Antibody Fv designs against small ribosomal subunit protein uS15

Target, small ribosomal subunit protein uS15: MSLDTTEKQQLINANQTHGTDTGSVEVQVAMLSERITKLSSHLQENKHDFSSRQGLLKMIGRRKRLLSYVRGKSEQRYNGLITKLGIRG

Starting Fv, numbered sequentially along VH and along VL: VH: EVQLVQSGAELKKPGESLKISCKASGYIFIYSYFVWVRQMPGEGLEWMGSIYLENLKTRYSLSFEGRVTFSVDKSTTTAYLQWSSLKVSDSAIYYCARQNLMSIGLDFDIPWGQGTLVTVSS VL: DIVMTQSPSSLSASVGDRVTITCRASQSLLLGVNWYQQKPGKAPKVLIYAASNLLSGIPSRFSGSGSGSHFTLTISSLQPEDFATYYCQEGLLLVNTTFGQGTKVEIK

Folding the sequences together gives this model.
């Protein structure tokens, strides 16, 4: 299950640091987090959809690596991101 | 961090109604489930069902559908579990838990309440 | 629905023993199992998610393995604080899910 165009634009706008910052690590984490949330809920309800399973695990791994990258650059940037996205709430 | 505090123990008679609470302290992200789990004396954990905070949609285990009702007051971030008519077989400890969907695959933090002992006897 | 069967239902062990608990699902699980520890009078606590991922703050003597329909929790060297009941739970979420019946680990 993927994000629609409107959802993608809302996530980009909410996580941009500048108007042209559409590919930033923060935006990628936000998009992955929404995709992971939707897909994991879908898979828990549809336990026989094996074709989506590998994609979910891949996205979880990628988000973890991106967050590690952000944290390595700045603990403050990392904490701001996870608070803004509600990962710790 | 999020803490869940449940209402106190209840001593009830068969046929009485009951509503118990699970209050979240701290911020709760709306893409979260509140979850109820039963543990009968000396027995294992039973998933009762969940309520999704964002849209208040409920899901019940087949064993509990029609027997209990879940609700949430968003303004106080308090989840409720209620019975319209208790049975002796409802005697158990009832736990609530909260799962934040935005933190899946990260350091997993599913806070649990301390449990509410419900005793139903004539 | 999915049936989760743990074995053994109980065991007695001494401090220092290696303990292995198994969990079998009635069908192949998409995202494995979570493992929980519960001490008397306390709420359950998550030890491992998605079969093998140890949570932060959980001692490294705990490990999980398995895939498909067969999973194990291992305690490499049992400590006094590990005497508890352990549960597996199918999937990543506490939604539309099932717990195993539990395995009680008792001091010998």
């Amino acid at each position: 299950m993927s994000l629609d165009t409107t959802e993608k634009q809302q996530l980009i706008n909410a996580n941009q640091t500048h108007g042209t910052d559409t590919g930033s690590v923060e935006v990628q984490v936000a998009m992955l987090s929404e995709r992971i949330t939707k897909l994991s809920s879908h898979l828990q309800e549809n336990k026989h959809d094996f074709s989506s399973r590998q994609g979910l695990l891949k996205m979880i791994g990628r988000r973890k690596r991106l967050l590690s990258y952000v944290r390595g650059k700045s603990e403050q940037r990392y904490n701001g991101l996870i608070t803004k996205l509600g990962i710790r709430g | 961090e999020v803490q869940l505090v449940q209402s106190g123990a209840e001593l009830k008679k068969p046929g009485e109604s009951l509503k118990i609470s699970c209050k979240a302290s701290g911020y709760i992200f709306i893409y979260s489930y509140f979850v109820w789990v039963r543990q009968m004396p000396g027995e294992g954990l039973e998933w009762m069902g969940s309520i999704y905070l964002e849209n208040l949609k409920t899901r019940y285990s087949l064993s509990f559908e029609g027997r209990v009702t879940f609700s949430v007051d968003k303004s106080t971030t308090t989840a409720y579990l209620q019975w319209s008519s208790l049975k002796v077989s409802d005697s158990a400890i009832y736990y609530c838990a909260r799962q934040n969907l935005m933190s899946i695959g990260l350091d997993f933090d599913i806070p649990w309440g301390q449990g509410t002992l419900v005793t139903v006897s004539s | 629905d999915i049936v989760m069967t743990q074995s053994p239902s109980s065991l007695s062990a001494s401090v220092g023993d290696r303990v292995t608990i198994t969990c079998r699902a009635s069908q192949s699980l998409l995202l494995g199992v979570n493992w929980y520890q519960q001490k008397p009078g306390k709420a359950p606590k998550v030890l491992i998610y998605a079969a093998s991922n140890l949570l932060s703050g959980i001692p490294s003597r705990f490990s999980g393995s398995g895939s498909g329909s067969h999973f194990t929790l291992t305690i490499s060297s049992l400590q006094p604080e590990d005497f508890a009941t352990y549960y597996c739970q199918e999937g990543l979420l506490l939604v539309n899910t099932t717990f195993g019946q539990g395995t009680k680990v008792e001091i010998k």

All structures and outcomes here were computed rather than measured, and each effect reflects how a predicted interface scored.

Candidate 1. VH Tyr31, in CDR-H1, only grazed target Glu34 and was mutated to Phe. Predicted affinity stayed about level, so the starting design remained the parent sequence. Phe31 found no steady contact, and the hydroxyl seemed dispensable in this setting.

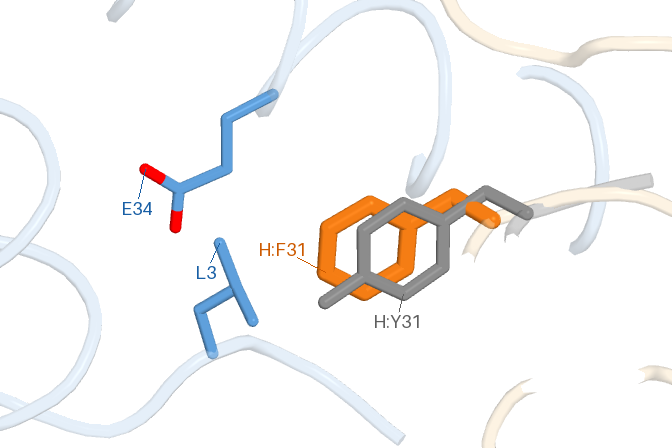
VH Tyr31 to Phe near target Leu3 and Glu34, with the old side chain gray, the new one orange and the target's residues blue. Here and below, any dashes link polar atoms that lie close in one sampled model; the text follows the consensus of the predictions, so the two can differ.

Candidate 2. The framework mutation VL Tyr49 to Ile replaced a residue with no steady target contact. The score hardly moved, and the mutation was dropped. Ile49 also stayed clear of the target, which probably explained the tolerance.

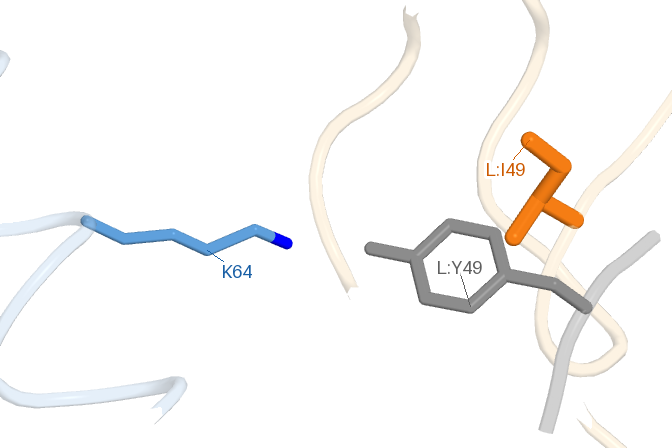
VL Tyr49 to Ile, with target Lys64.

Candidate 3. VH Tyr27, in CDR-H1, lay against the target's terminal Gly89 and became Phe. The prediction was about even, leaving the parent sequence unchanged. Phe27 made the same contact, which apparently needed no hydroxyl.

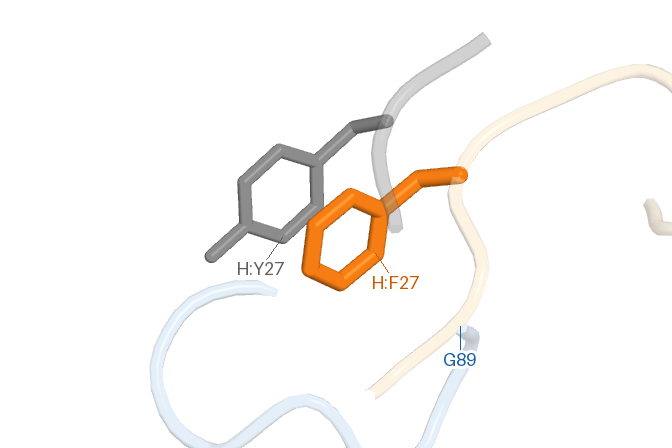
VH Tyr27 to Phe, with target Gly89.

Candidate 4. VH Met102 to Pro altered a CDR-H3 residue that packed against target Ser33, Leu85 and Ile87 and hydrogen-bonded to Arg63 through its backbone. This candidate came out far behind in the prediction and was discarded. It could not be placed on the target with confidence. Proline likely both removed methionine's reach and constrained the loop.

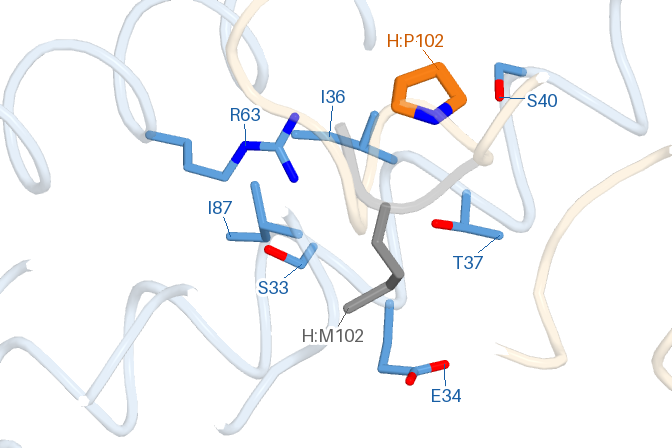
VH Met102 to Pro overlaid on the parent's pose, with target residues including Ser33, Arg63 and Ile87.

Candidate 5. VL Asn96, in CDR-L3, hydrogen-bonded to the backbone of target Gln44 and, through its own backbone, to Lys47. It was lengthened to Gln. Predicted affinity fell, and Asn was kept. Gln96 merely rested against Lys47, and the salt bridge from VH Arg59 to target Glu45 disappeared. The extra methylene probably put the amide out of register.

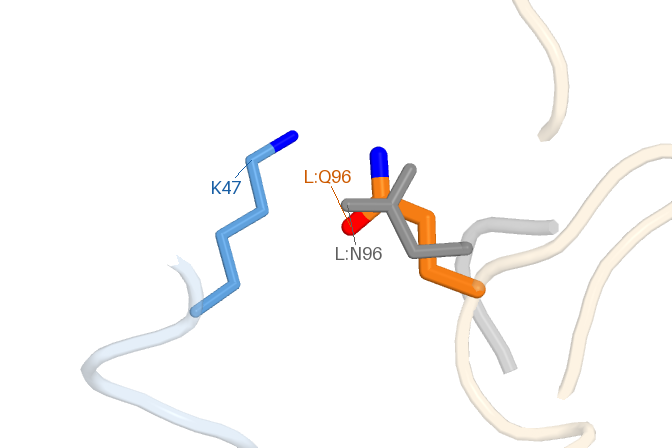
VL Asn96 to Gln beside target Lys47, with the old binder overlaid on the new pose.

Candidate 6. VH Arg98 to Lys changed a CDR-H3 side chain that hydrogen-bonded to the backbone of target Gly89. Neither version was clearly superior by the score, so Arg stayed. Lys98 made the same bond, suggesting that either long, positive donor would serve.

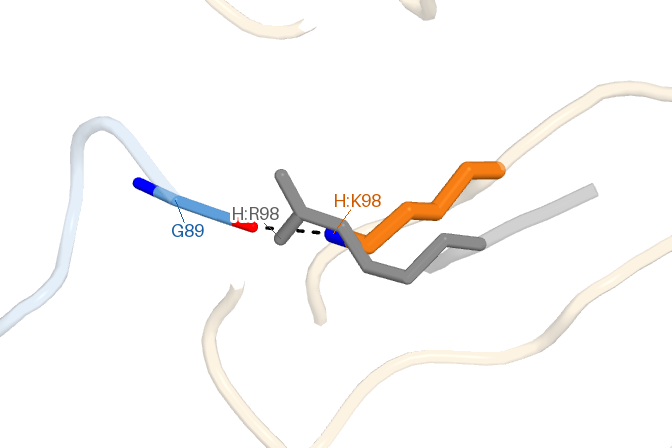
VH Arg98 to Lys, with target Gly89.

Candidate 7. VH Asn100, in CDR-H3, hydrogen-bonded to the backbone of target Gly86 and Ile87 and was replaced by Thr. The mutation was predicted to destabilize the complex and was rejected. Thr100 only brushed Gly86. Its short, branched side chain likely could not reproduce the amide's bonds to the target's tail.

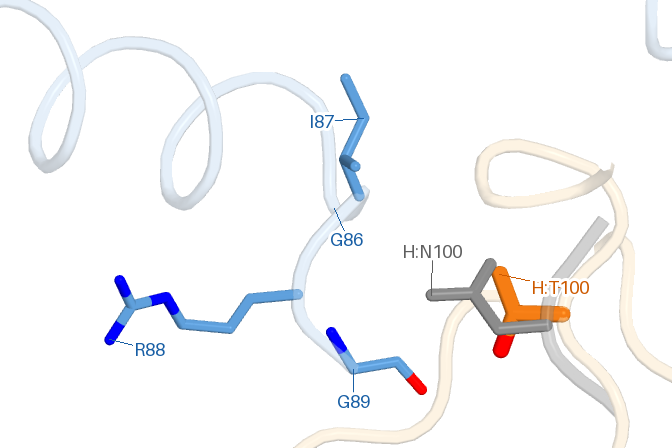
VH Asn100 to Thr, with target Gly86, Ile87, Arg88 and Gly89.

Candidate 8. VH Gly105 to Pro affected a CDR-H3 residue in slight contact with target Ile60 and Lys64. The result was far inferior by the score, and Gly was retained. No reliable binding mode emerged. Such light contacts could hardly explain this, so the loop may have needed glycine's flexibility or small size.

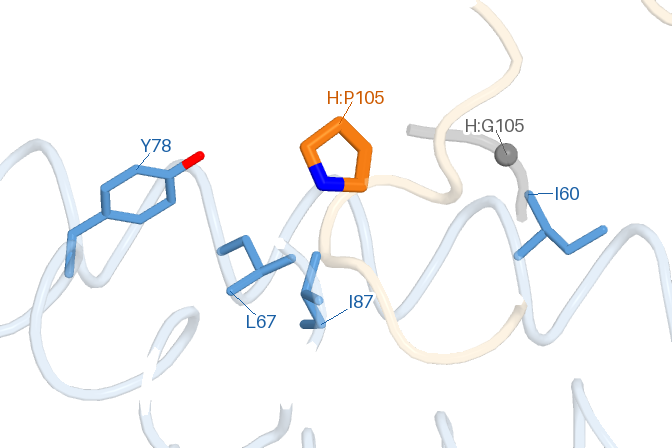
VH Gly105 to Pro overlaid on the parent's pose, with target Ile60, Leu67, Tyr78 and Ile87.

Candidate 9. VH Ile104, in CDR-H3, packed against target Ile36 and made a backbone hydrogen bond to Arg63. It was mutated to Glu. Predicted affinity fell steeply, and the parent sequence stood. The model found no dependable placement, plausibly because a carboxylate is costly to bury against a hydrophobic side chain.

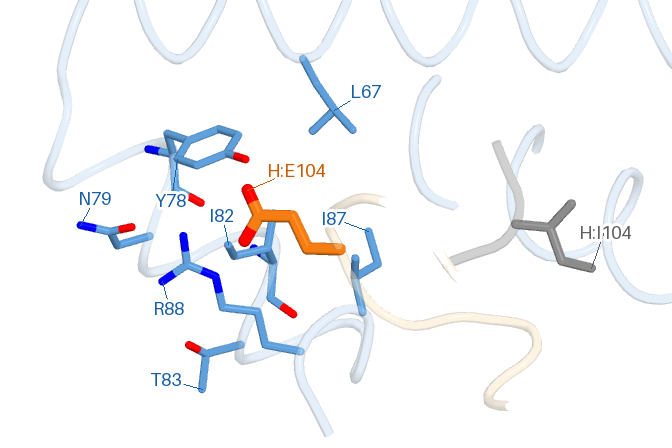
VH Ile104 to Glu overlaid on the parent's pose, with target residues including Leu67, Ile82 and Ile87.

Candidate 10. VH Phe29 to Ser removed a CDR-H1 ring that lay against target Leu85 and Gly86, at a position whose backbone bonded to that of Gly89. It came out ahead in the prediction and became the parent sequence. Ser29 kept only the backbone bond, while VH Leu101 gained packing with target Ser40 and VH Met102 with Thr37. Losing the ring may have let CDR-H3 settle closer to that helix.

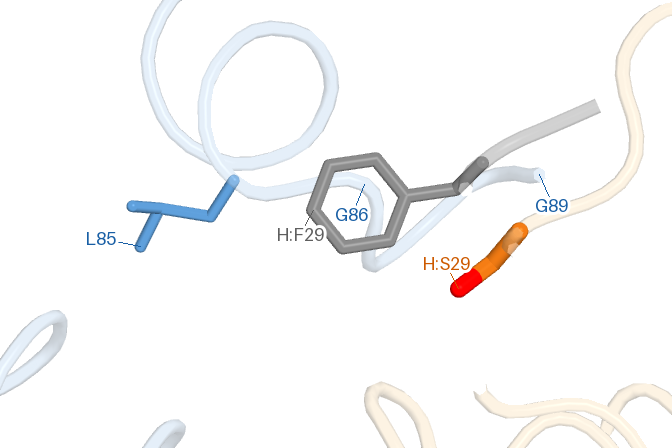
VH Phe29 to Ser, with target Leu85, Gly86 and Gly89.

Candidate 11. VL Leu92, at the edge of target Ile60 in CDR-L3, was exchanged for Ile. Predicted affinity was essentially unchanged, and the mutation was not carried forward. Ile92 touched Ile60 just as lightly, so branching seemed unimportant here.

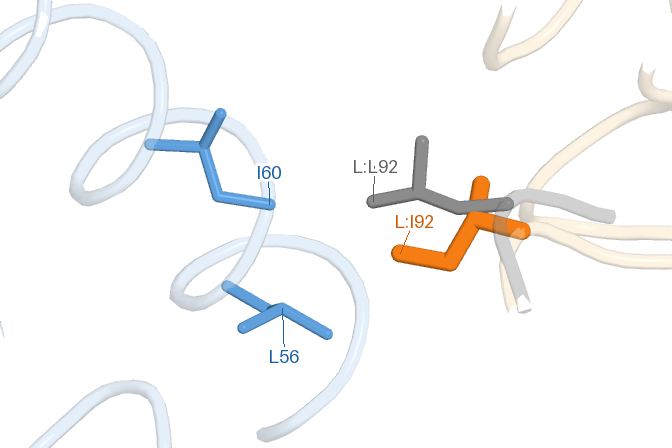
VL Leu92 to Ile, with target Leu56 and Ile60.

Candidate 12. VH Met102 to Ser shortened a side chain that now packed against target Ser33, Thr37, Leu85 and Ile87. The candidate was inferior by the score and was set aside. Ser102 kept the backbone bond to Arg63 and hydrogen-bonded to Thr37, but lost all the packing. One polar bond apparently could not replace a long nonpolar side chain.

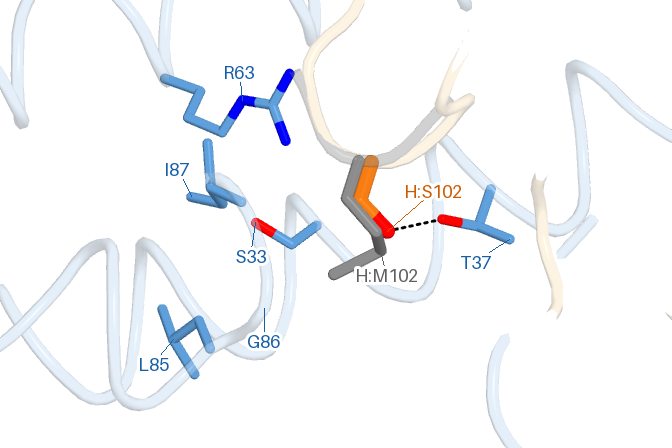
VH Met102 to Ser, with target residues including Ser33, Thr37, Leu85 and Ile87.

Candidate 13. VL Glu90, in CDR-L3, formed a salt bridge with target Lys47 and was changed to Trp. Predicted affinity fell, so Glu stayed. Trp90 scarcely reached Lys47, and the backbone bond from VL Asn96 to that lysine also vanished. The negative charge had probably held Lys47 in position.

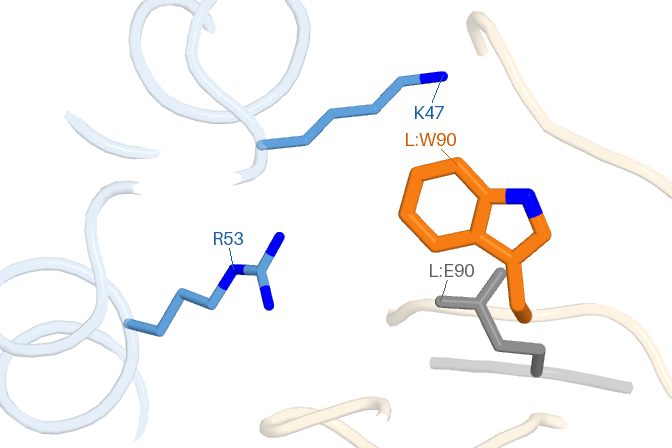
VL Glu90 to Trp, with target Lys47 and Arg53.

Candidate 14. VH Ser50 to Val enlarged a CDR-H2 residue that had no steady target contact. It came out behind in the prediction and was not adopted. Val50 grazed target Gln44 and VH Tyr52 packed against it, but VL Glu90 and Asn96 lost their bonds to target Lys47. The added bulk may have disturbed this neighbouring polar network.

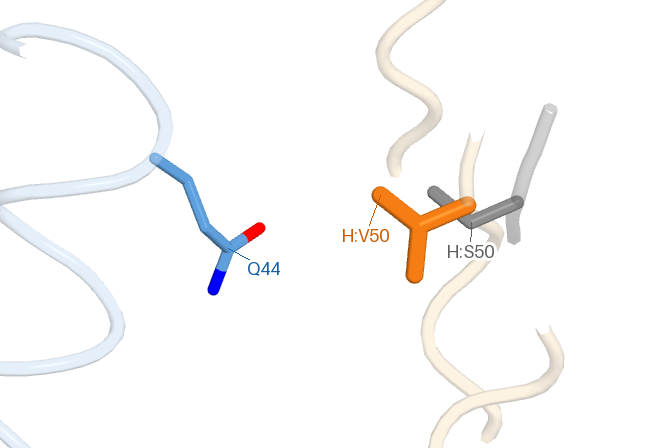
VH Ser50 to Val, with target Gln44.

Candidate 15. VH Leu106, in CDR-H3, packed against target Arg63, Lys64, Leu67 and Ile87 and was mutated to Glu. Predicted affinity rose, and this became the parent sequence. Glu106 still packed against Leu67 and Ile87, and VH Tyr31 gained a hydrogen bond to target Glu34, although some contacts elsewhere were lost. A negative charge may have suited the nearby Arg63 and Lys64, but no salt bridge to them appeared, so the cause remained uncertain.

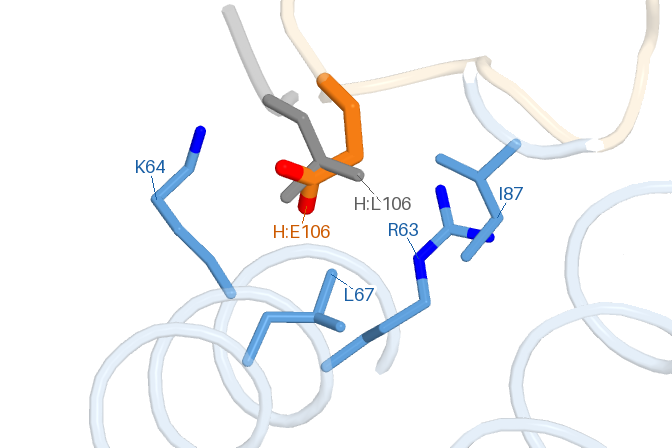
VH Leu106 to Glu, with target Arg63, Lys64, Leu67 and Ile87.

Candidate 16. VH Met102 to Arg put a charge where the side chain lay against target Ser33, Thr37 and Leu85. This was predicted to destabilize the complex, and Met was kept. Arg102 packed against Ser33 and Ile87, formed a salt bridge with Glu34 and added hydrogen bonds to Thr37 and the Leu85 backbone, while VH Tyr31 lost hold of Glu34. The new bonds probably did not repay the cost of burying a charge. Together with Pro and Ser, this suggested a need for both length and nonpolar character.

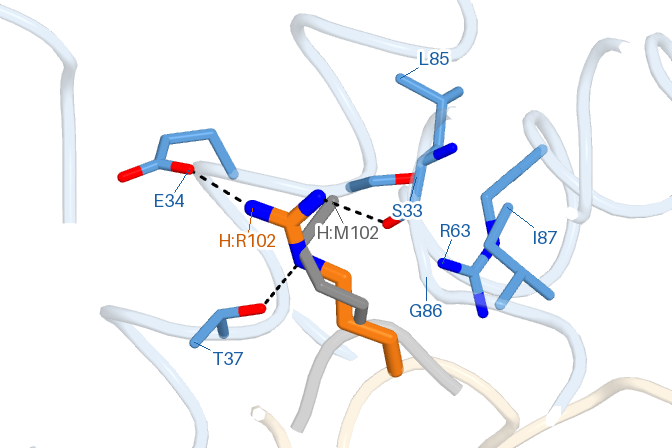
VH Met102 to Arg, with target residues including Ser33, Glu34, Thr37 and Leu85.

Candidate 17. VL Leu93, in CDR-L3, covered target Ser40, Ser41 and Gln44 and bonded to Gln44 through its backbone. It was replaced by Asp. The prediction put this candidate far behind, and it was dropped. Its position on the target was uncertain. A short, charged side chain likely could not cover this uncharged stretch of helix as leucine had.

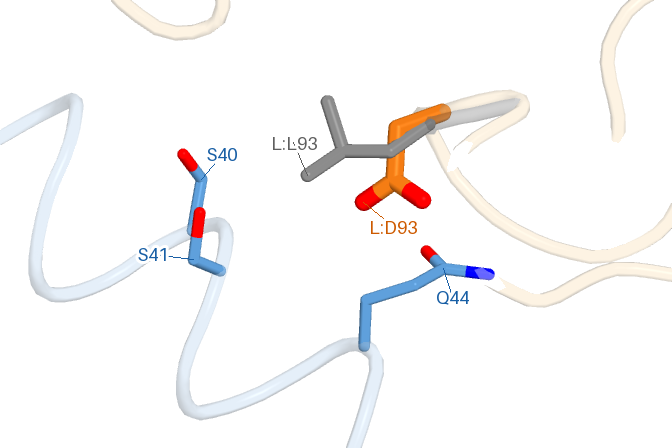
VL Leu93 to Asp overlaid on the parent's pose, with target Ser40, Ser41 and Gln44.

Candidate 18. VL Leu31 to Phe enlarged a CDR-L1 residue that packed against target Leu43 alone in the parent sequence. The candidate was superior by the score and was adopted. Phe31 reached Leu43, Arg53, Leu56 and Leu57, so the ring probably filled this leucine-rich patch more completely.

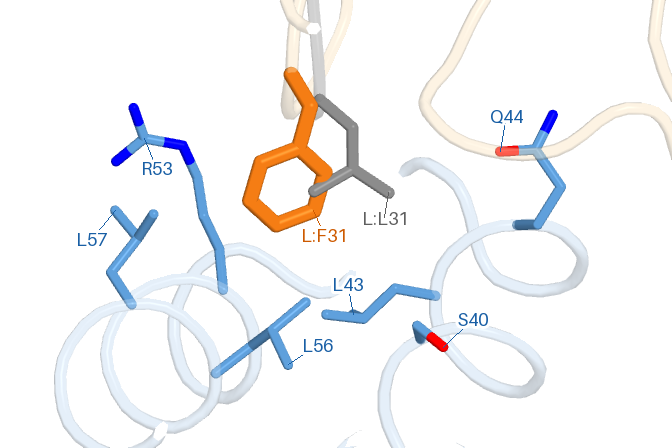
VL Leu31 to Phe, with target residues including Leu43, Arg53, Leu56 and Leu57.

The best design combined VH Phe29 to Ser, VH Leu106 to Glu and VL Leu31 to Phe. It came out far ahead of the start in the prediction, with a confidently modelled interface.

Final sequence: VH: EVQLVQSGAELKKPGESLKISCKASGYISIYSYFVWVRQMPGEGLEWMGSIYLENLKTRYSLSFEGRVTFSVDKSTTTAYLQWSSLKVSDSAIYYCARQNLMSIGEDFDIPWGQGTLVTVSS VL: DIVMTQSPSSLSASVGDRVTITCRASQSLLFGVNWYQQKPGKAPKVLIYAASNLLSGIPSRFSGSGSGSHFTLTISSLQPEDFATYYCQEGLLLVNTTFGQGTKVEIK

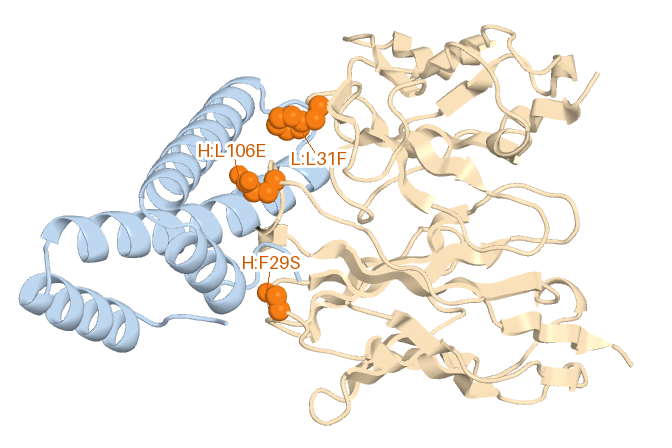
The final complex, with the target pale blue, the binder pale orange and the side chains that differ from the start as orange spheres.

Against this target, the predictions favored nonpolar packing along the helices. They preferred Met at VH 102 against target Ser33, Thr37, Leu85 and Ile87, Ile at VH 104 against Ile36, Leu at VL 93 over Ser40 and Gln44, and an aromatic ring at VL 31 in the patch around Leu43, Leu56 and Leu57.

Around that packing, they favored polar groups of the right length: VH Asn100 and either Arg or Lys at VH 98 for the backbone of the target's tail, and VL Glu90 and Asn96 for target Gln44 and Lys47. Small residues were preferred at VH 29, 50 and 105, and Glu outscored Leu at VH 106, near the target's basic residues.

The predictions argued against proline at VH 102 or 105, charge at VH 102, VH 104 or VL 93, and any disturbance of the bonds to target Lys47. Extra hydrogen bonds or a salt bridge did not make up for replacing a well-fitted nonpolar side chain.